# Side-chain substitutions in a nanobody directed at a bacterial monooxygenase

## The target and its site

The target was a bacterial antibiotic biosynthesis monooxygenase, represented by a sequence that may cover only one domain of the protein.

Target sequence: MLLLKIATTRTWHGIVPIEKAEAFQNYLKNTGIAEAKALSGNKGAYIYSLSQGEFEHFFMVSYWENIKSIHSFAGSNPHIAVTYPEDNKYCLISDPIVLHHEVQKVPLEFPLYL

The site comprised helical segments and their adjoining loops, and the binder placed against it was a nanobody (VHH) of 123 residues.

Starting nanobody sequence: EVQLLESGGGEVQPGGSLRLSCAASGFTFSSSPMSWYRQAPGKQREWVSTISPGGSTYYAESVKGRFTISRDNAKNTLYLQMSSLRAEDTAVYYCATYRNDGTAWINIRTHYWGQGTLVTVKP

The predicted pose of the binder on its target:
């Protein structure tokens, strides 16, 4: 079976207080998402979130042709999160480390229900 | 110091057109990404469009097909051609760029903004 590696993901994680979540989502859309999508080699950038306790957890998942293309977004140390001076307005607690994964085919027999 | 000065805003009827300009100085314009943002009254600032140093263009879904971003590196000027304007396009429009400053441990991205130019689309 050939495993197809068609992209590299970059996953950032951070949390904000629930009352700041809507403003932070818009902020993230207009900064990190917009900036990632405007770069050569980007294949998409997405926000996922869920509430846990008093916090909204955010994940910015971006898809890239390869790790080299991520350097245009994140610089020479791509595993370090890109931060913004305005992050503290949202009481953001950001993971300083960003993980990257190669995208592979998902098995067809995986259950698809929610 | 980075300076960005927008111009070309005004009042326009629905369906009309405007061209915004942004005069840039204090940085190497030709090697910098350049963007337009907008902020409607009572709303957060939102991204509109970006043009890379190499001329590749990117647009928010709400403006695709209606707005065209361009740059003139010889004049250090950014443009936004707006057409088919709608009431929801009413906002203050900001010219922007960013710089990454940091060390091996920190990657900080700082945005720089102009003072903005008001676009009003009459109801």
């Amino acid at each position: 079976m050939l495993l197809l590696k068609i992209a590299t993901t970059r996953t950032w994680h951070g949390i904000v207080p629930i009352e700041k979540a809507e403003a932070f989502q818009n902020y993230l859309k207009n900064t990190g998402i917009a900036e990632a999508k405007a770069l050569s080699g980007n294949k998409g950038a997405y926000i996922y979130s869920l509430s846990q306790g008093e916090f909204e957890h955010f994940f910015m998942v971006s898809y890239w042709e390869n790790i080299k293309s991520i350097h245009s977004f994140a610089g020479s140390n791509p595993h370090i999160a890109v931060t913004y001076p305005e992050d503290n307005k949202y009481c953001l607690i950001s993971d300083p480390i960003v993980l990257h994964h190669e995208v592979q085919k998902v098995p067809l027999e995986f259950p698809l229900y929610l | 110091e980075v300076q960005l000065l927008e111009s070309g805003g005004g009042e326009v009827q629905p369906g009309g057109s405007l061209r915004l300009s942004c005069a840039a100085s204090g940085f190497t314009f030709s090697s910098s990404p350049m963007s337009w943002y907008r902020q409607a009254p009572g709303k957060q600032r939102e991204w509109v469009s970006t043009i890379s140093p190499g001329g590749s263009t990117y647009y928010a879904e709400s403006v695709k097909g209606r707005f065209t971003i361009s740059r003139d590196n010889a004049k250090n000027t950014l443009y936004l051609q707006m057409s088919s304007l709608r009431a929801e396009d009413t906002a203050v429009y900001y010219c922007a760029t960013y710089r990454n400053d940091g060390t091996a441990w920190i990657n900080i991205r700082t945005h720089y903004w102009g003072q903005g130019t008001l676009v009003t689309v009459k109801p």

Residues are numbered sequentially along each chain, not by an antibody scheme. One part of the target site lay between Ala23 and Ser40 and was mostly helical; the other, between Phe73 and Tyr90, was mostly loop. The nanobody met the first through its framework and its second complementarity-determining region (CDR2), while CDR3 reached the second and also target Glu35.

Binding was never measured, and every structure and outcome described here came from computational prediction. Each variant carried one substitution and was compared with the reference, meaning the best design up to that point.

## CDR3 at target Glu35, and the CDR1 edge

The R109E variant showed far poorer predicted binding than the starting design. Binder Arg109 had formed a salt bridge with target Glu35, hydrogen-bonded to the backbone of Phe73 and lain against Val82 and Tyr84, while its main chain paired with that of Thr83. With glutamate, the nanobody could not be placed reliably. A plausible reason is that the substitution removed the salt bridge and brought a negative charge toward an acidic residue.

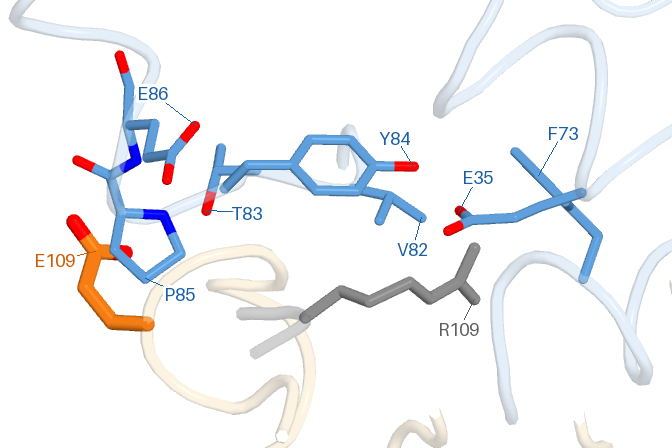
R109E laid onto the reference pose, with the old side chain in gray, the new one in orange and target residues, including Glu35, Phe73 and Tyr84, in blue. The close-ups each come from a single predicted structure, whose polar contacts are dashed; some don't hold up in repeat predictions, and the text doesn't count them.

Variant R109W gave a large loss of predicted affinity. No dependable binding geometry emerged, so the tryptophan's contacts could not be assigned. Its ring might have offered a surface to target Val82 and Tyr84, but it has no charge to pair with Glu35, and bulk alone appeared unable to replace arginine.

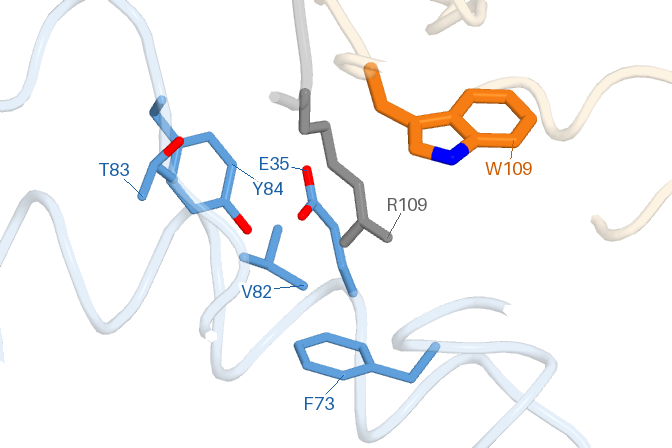
R109W superimposed on the reference pose, with target Glu35, Phe73, Val82, Thr83 and Tyr84.

Per the model, P33I probably enhanced recognition of the target, and this variant became the reference. Pro33 in CDR1 had made no persistent contact, whereas isoleucine just reached target Leu39. A little added hydrophobic contact may have helped, as may releasing the backbone from the proline ring, but so light a touch did not settle the cause.

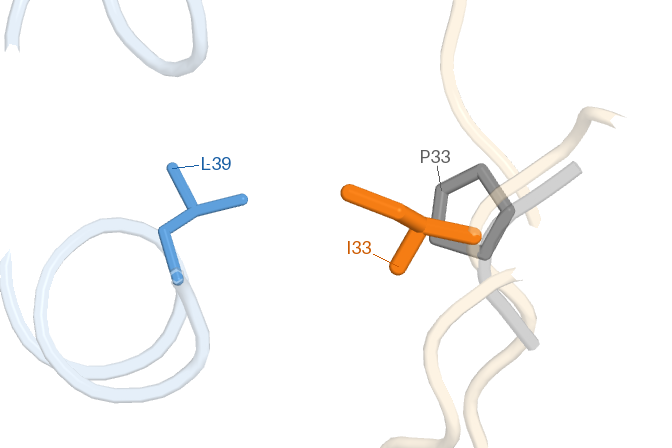
P33I beside target Leu39.

With Ile33 in place, the R109W variant showed much weaker predicted binding. In this reference, binder Arg109 rested against target Phe73 in addition to its earlier contacts, and tryptophan again left the complex without a credible arrangement. The improvement in CDR1 evidently could not offset losing the arginine.

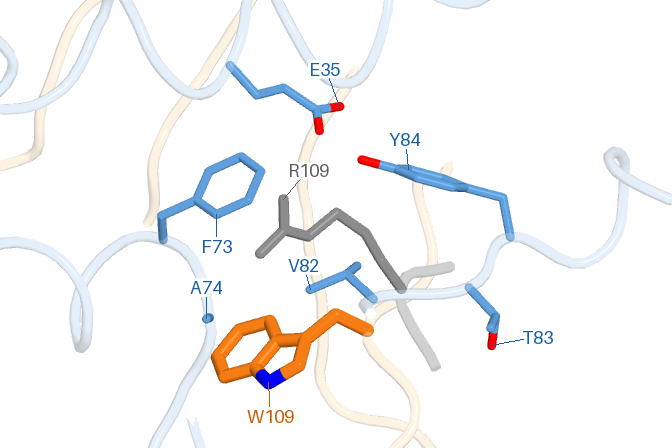
R109W overlaid on the pose of the Ile33 reference, near target Glu35, Phe73, Ala74 and Tyr84.

Variant H111R brought a steep fall in predicted affinity. Binder His111 had hydrogen-bonded to target Glu35 and packed against Tyr84; with arginine, the nanobody's position became uncertain. A positive charge near a glutamate might seem attractive, but binder Arg109 already engaged that carboxylate. Another long cation may have crowded or repelled it where a compact ring had fitted.

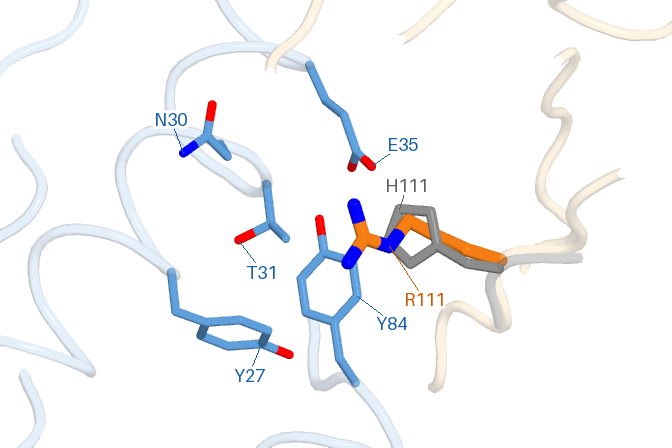
H111R laid onto the reference pose, with target Tyr27, Asn30, Thr31, Glu35 and Tyr84.

## CDR2 against the target helix

According to the model, Y58P probably left recognition of the target intact, and the reference was kept. Binder Tyr58 lay against target Ala38, and proline did the same. At this stage, the aromatic ring and its hydroxyl appeared dispensable.

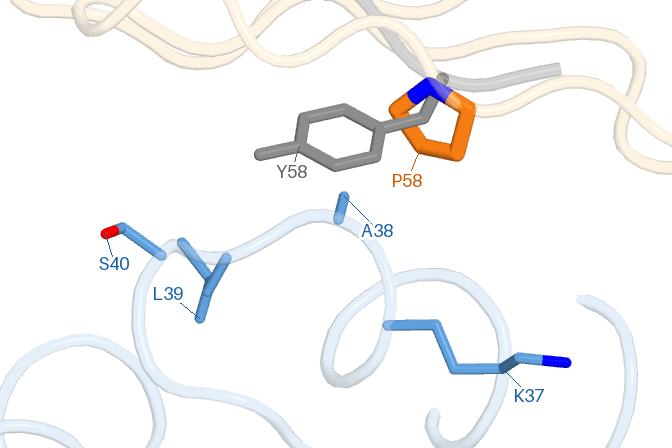
Y58P facing target Lys37, Ala38, Leu39 and Ser40.

The Y58L variant showed poorer predicted binding. Leucine preserved the packing against target Ala38 and also reached Lys37, so the contacts did not explain why it fared worse when proline had not. Touching more of the target was not in itself an advantage.

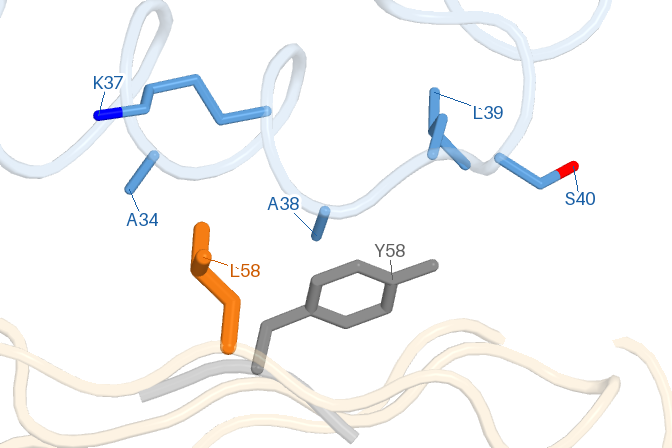
Y58L with target Ala34 and Lys37 through Ser40.

## CDR3 along target Phe73 to Tyr84

Variant G102E produced a gain in predicted affinity and was carried forward with Ile33. Binder Gly102 had lacked any stable contact, but glutamate packed against target Gly75 and hydrogen-bonded to the backbone of Ser76. Loops often expose backbone amides to which a carboxylate can bind, and the longer side chain probably exploited this without needing a charged partner.

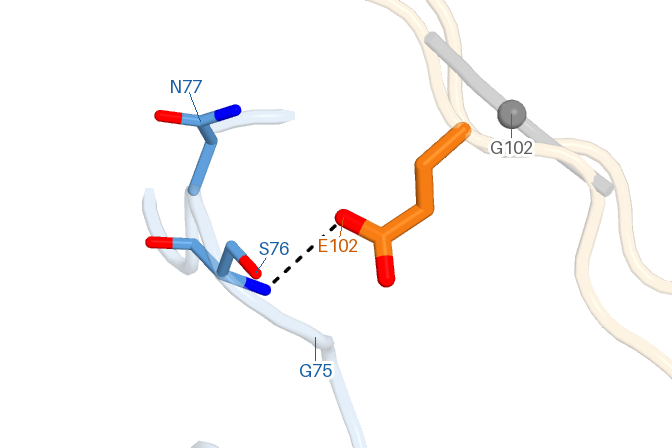
G102E beside target Gly75, Ser76 and Asn77.

In the model, T103S probably preserved recognition of the target, and it was not adopted. Threonine and serine each only grazed target Asn77, suggesting that the threonine methyl group mattered little. Elsewhere, binder Trp47 lost its packing against target Asn30 at no evident cost.

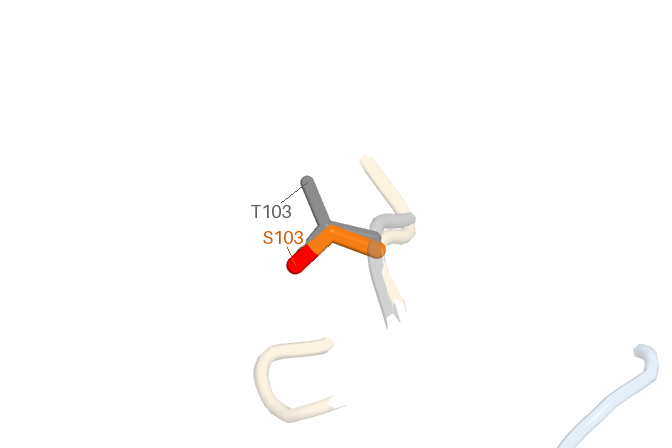
T103S, with no target residue close enough to be drawn.

The N100T variant showed weaker predicted binding. Binder Asn100 had brushed target Val82, and threonine made no lasting contact. That small difference scarcely accounted for the result, although a β-branched residue might have disturbed the shape of CDR3.

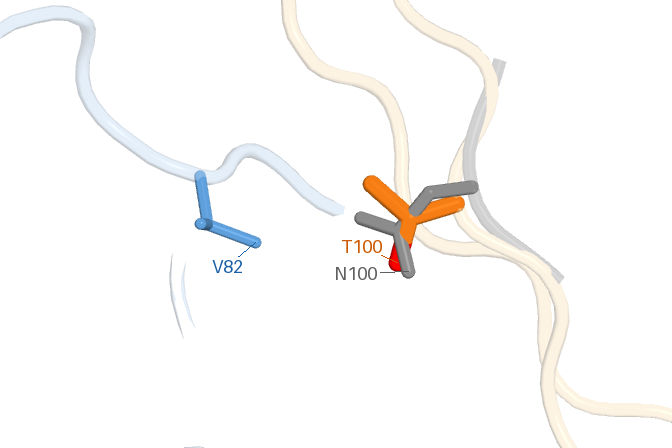
N100T near target Val82.

Variant R109N led to a large loss of predicted affinity. The arginine's network around target Glu35, Phe73 and Tyr84 gave way to a complex with no well-defined geometry. Asparagine can donate hydrogen bonds, but it is short and neutral. Together with glutamate and tryptophan, it suggested that this position required both reach and positive charge.

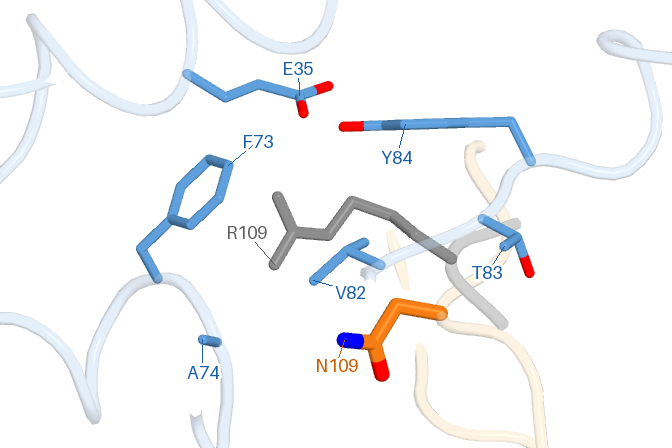
R109N superimposed on the reference pose, with target residues including Glu35, Phe73, Val82 and Tyr84.

## CDR2 at target Leu39 and Ser40

Per the model, S52E probably improved recognition of the target, and it joined Ile33 and Glu102 in the reference. Binder Ser52 had no consistent partner, whereas glutamate lay against target Leu39 and hydrogen-bonded to both the backbone and the side chain of Ser40. Binder Tyr58 also gained packing against Leu39 and a hydrogen bond to the Ser40 backbone. Glutamate's methylene groups suit a leucine neighbor and its carboxylate suits amide and hydroxyl donors, so the benefit probably combined direct contact with better seating of the tyrosine.

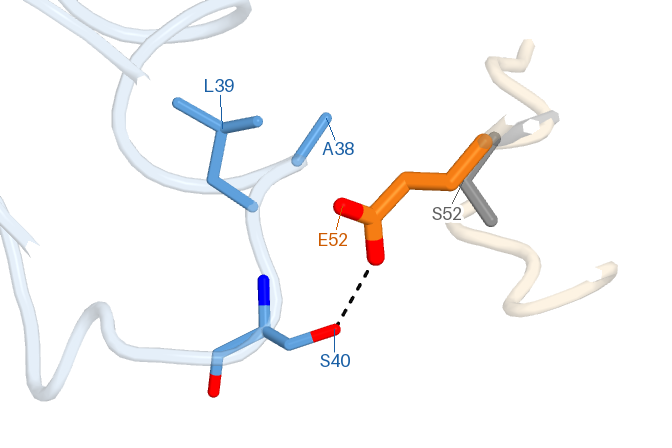
S52E with target Ala38, Leu39 and Ser40.

The Y58I variant showed poorer predicted binding. Binder Tyr58 now packed against target Ala38 and Leu39 and hydrogen-bonded to the backbone and side chain of Ser40; isoleucine retained only the Ala38 contact. Its shorter reach and lack of a hydroxyl were the likely causes. Proline had been tolerated here, but before the tyrosine acquired these interactions.

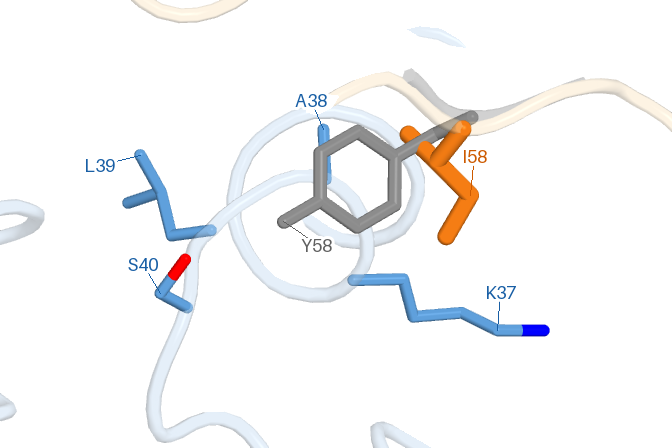
Y58I opposite target Lys37, Ala38, Leu39 and Ser40.

Variant E52Y caused a sharp drop in predicted affinity. Tyrosine still lay against target Leu39, but the glutamate's hydrogen bonds to Ser40 disappeared. Binder Tyr58 also lost its Leu39 packing and its bond to the Ser40 backbone. This supported the inference that binder positions 52 and 58 acted together, and that covering Leu39 was insufficient.

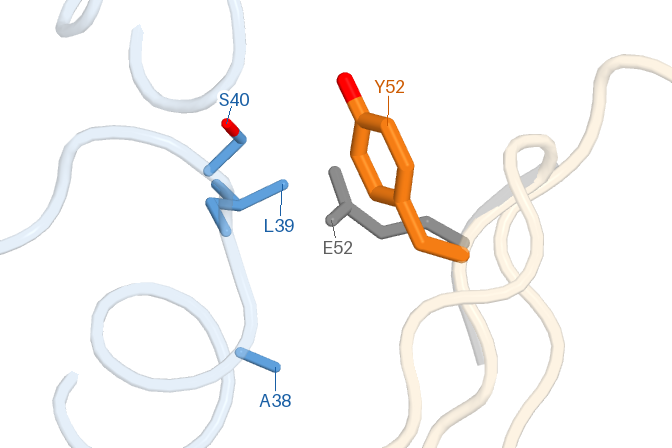
E52Y beside target Ala38, Leu39 and Ser40.

## CDR3 near target Tyr84 and Pro85

By the model's estimate, T110Y probably impaired recognition of the target severely. Binder Thr110 had made only glancing contact with target Pro85, yet the tyrosine variant had no trustworthy placement. The lost contact seemed too slight to explain this; a large ring between binder Arg109 and His111 may instead have displaced its neighbors.

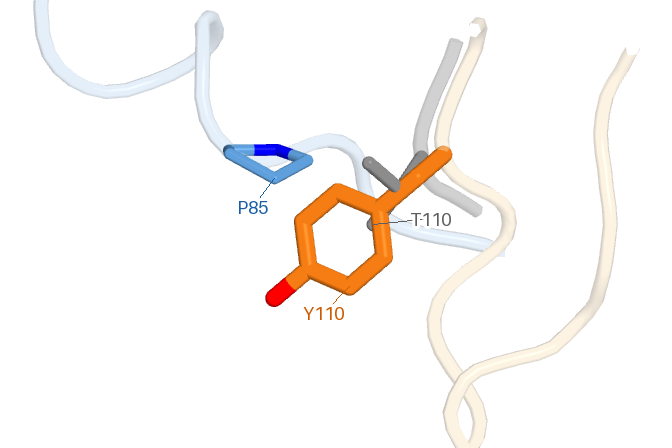
T110Y overlaid on the reference pose, near target Pro85.

In the reference containing Glu52 and Glu102, the H111R variant showed far poorer predicted binding. Histidine had still bonded to target Glu35 and rested against Tyr84, and arginine again left the binding geometry unresolved. Added contacts elsewhere had not made this substitution tolerable.

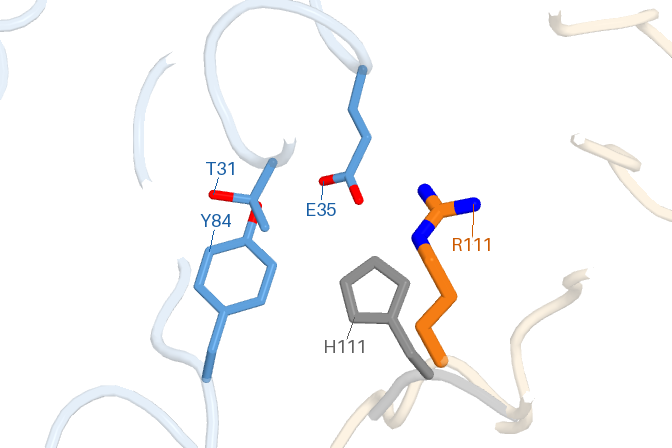
H111R laid onto the reference pose, with target Thr31, Glu35 and Tyr84.

Variant I108V left predicted affinity about level, and binder Ile108 was retained. Both side chains packed against target Pro85, so the smaller branched hydrocarbon apparently covered the proline ring well enough.

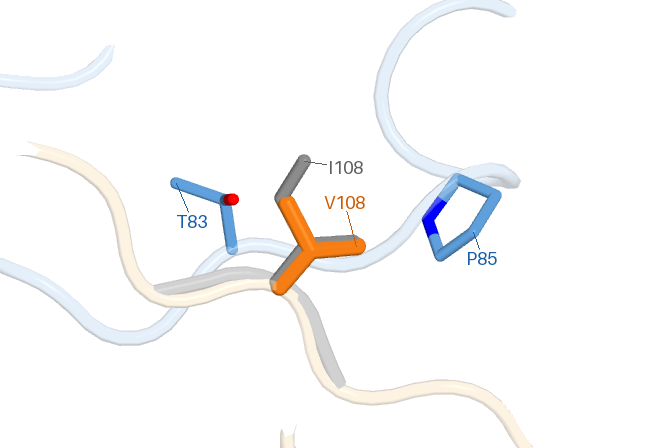
I108V with target Thr83 and Pro85.

## Threonines in CDR2 and CDR3

Per the model, T50I probably weakened recognition of the target. Binder Thr50 had packed against target Ala38, and isoleucine extended that contact to Ala34. However, binder Tyr58 lost its packing against target Leu39 and its hydrogen bond to the Ser40 backbone. The added bulk seems to have gained local contact at the expense of a more useful arrangement nearby.

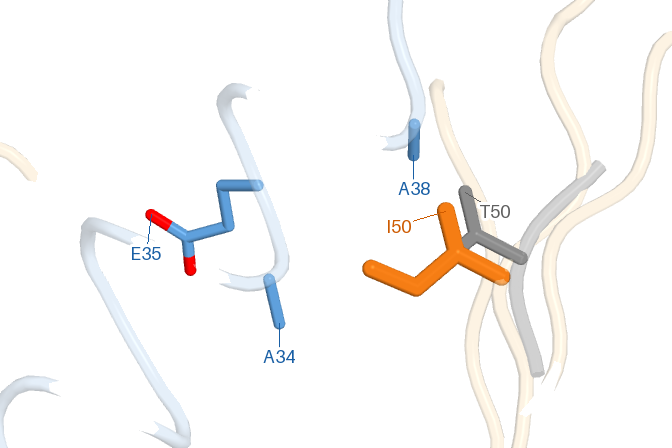
T50I facing target Ala34, Glu35 and Ala38.

The T103Q variant showed essentially unchanged predicted binding and was not carried forward. The faint contact between binder Thr103 and target Asn77 vanished, and glutamine found no regular partner. As with serine, the result suggested that this side chain contributed little.

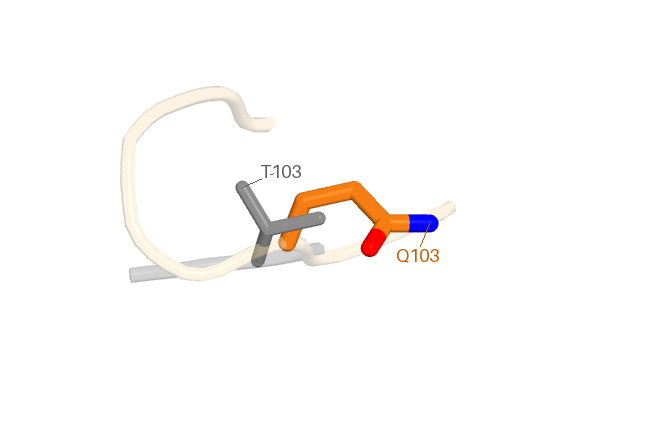
T103Q, with no target residue near enough to be shown.

## The interface as a whole

The best design combined P33I, S52E and G102E. It was predicted to bind far better than the starting nanobody, and its interface was modelled with confidence.

Final nanobody sequence: EVQLLESGGGEVQPGGSLRLSCAASGFTFSSSIMSWYRQAPGKQREWVSTIEPGGSTYYAESVKGRFTISRDNAKNTLYLQMSSLRAEDTAVYYCATYRNDETAWINIRTHYWGQGTLVTVKP

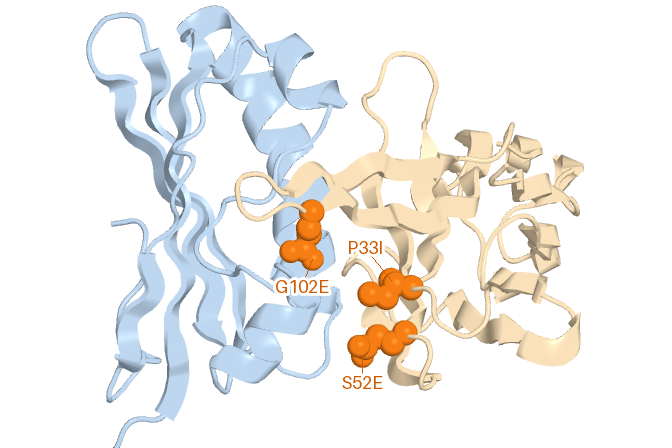
The final complex, with the target in pale blue, the binder in pale orange and the side chains introduced by P33I, S52E and G102E as orange spheres.

The predictions favored a CDR3 anchored by Arg109 and His111, a long cation and a compact hydrogen-bonding ring that shared target Glu35 and Tyr84. Binder Tyr98 also lay against Glu35, and binder Asn107 engaged target Ala74, Val82 and Thr83. Framework Tyr37 and Trp47 bonded to target Asn30, and framework Gln44 to target Ala23 and Asn26. These supporting residues were never varied, so their preferences remained unknown.

Around that anchor, the model preferred glutamates at binder positions 52 and 102, able to hydrogen-bond to the target loops at Ser40 and Ser76. It also favored tyrosine at 58 alongside Glu52, isoleucine over proline at 33, threonine over isoleucine at 50, and asparagine over threonine at 100. Binder position 108 accepted isoleucine or valine, and 103 accepted each polar residue tried.

The predictions weighed most heavily against replacing binder Arg109, placing arginine at 111, or introducing tyrosine at 52 or 110. They also disfavored branched aliphatic residues at 58, and extra packing on the target helix when it came at the cost of contacts with Leu39 and Ser40.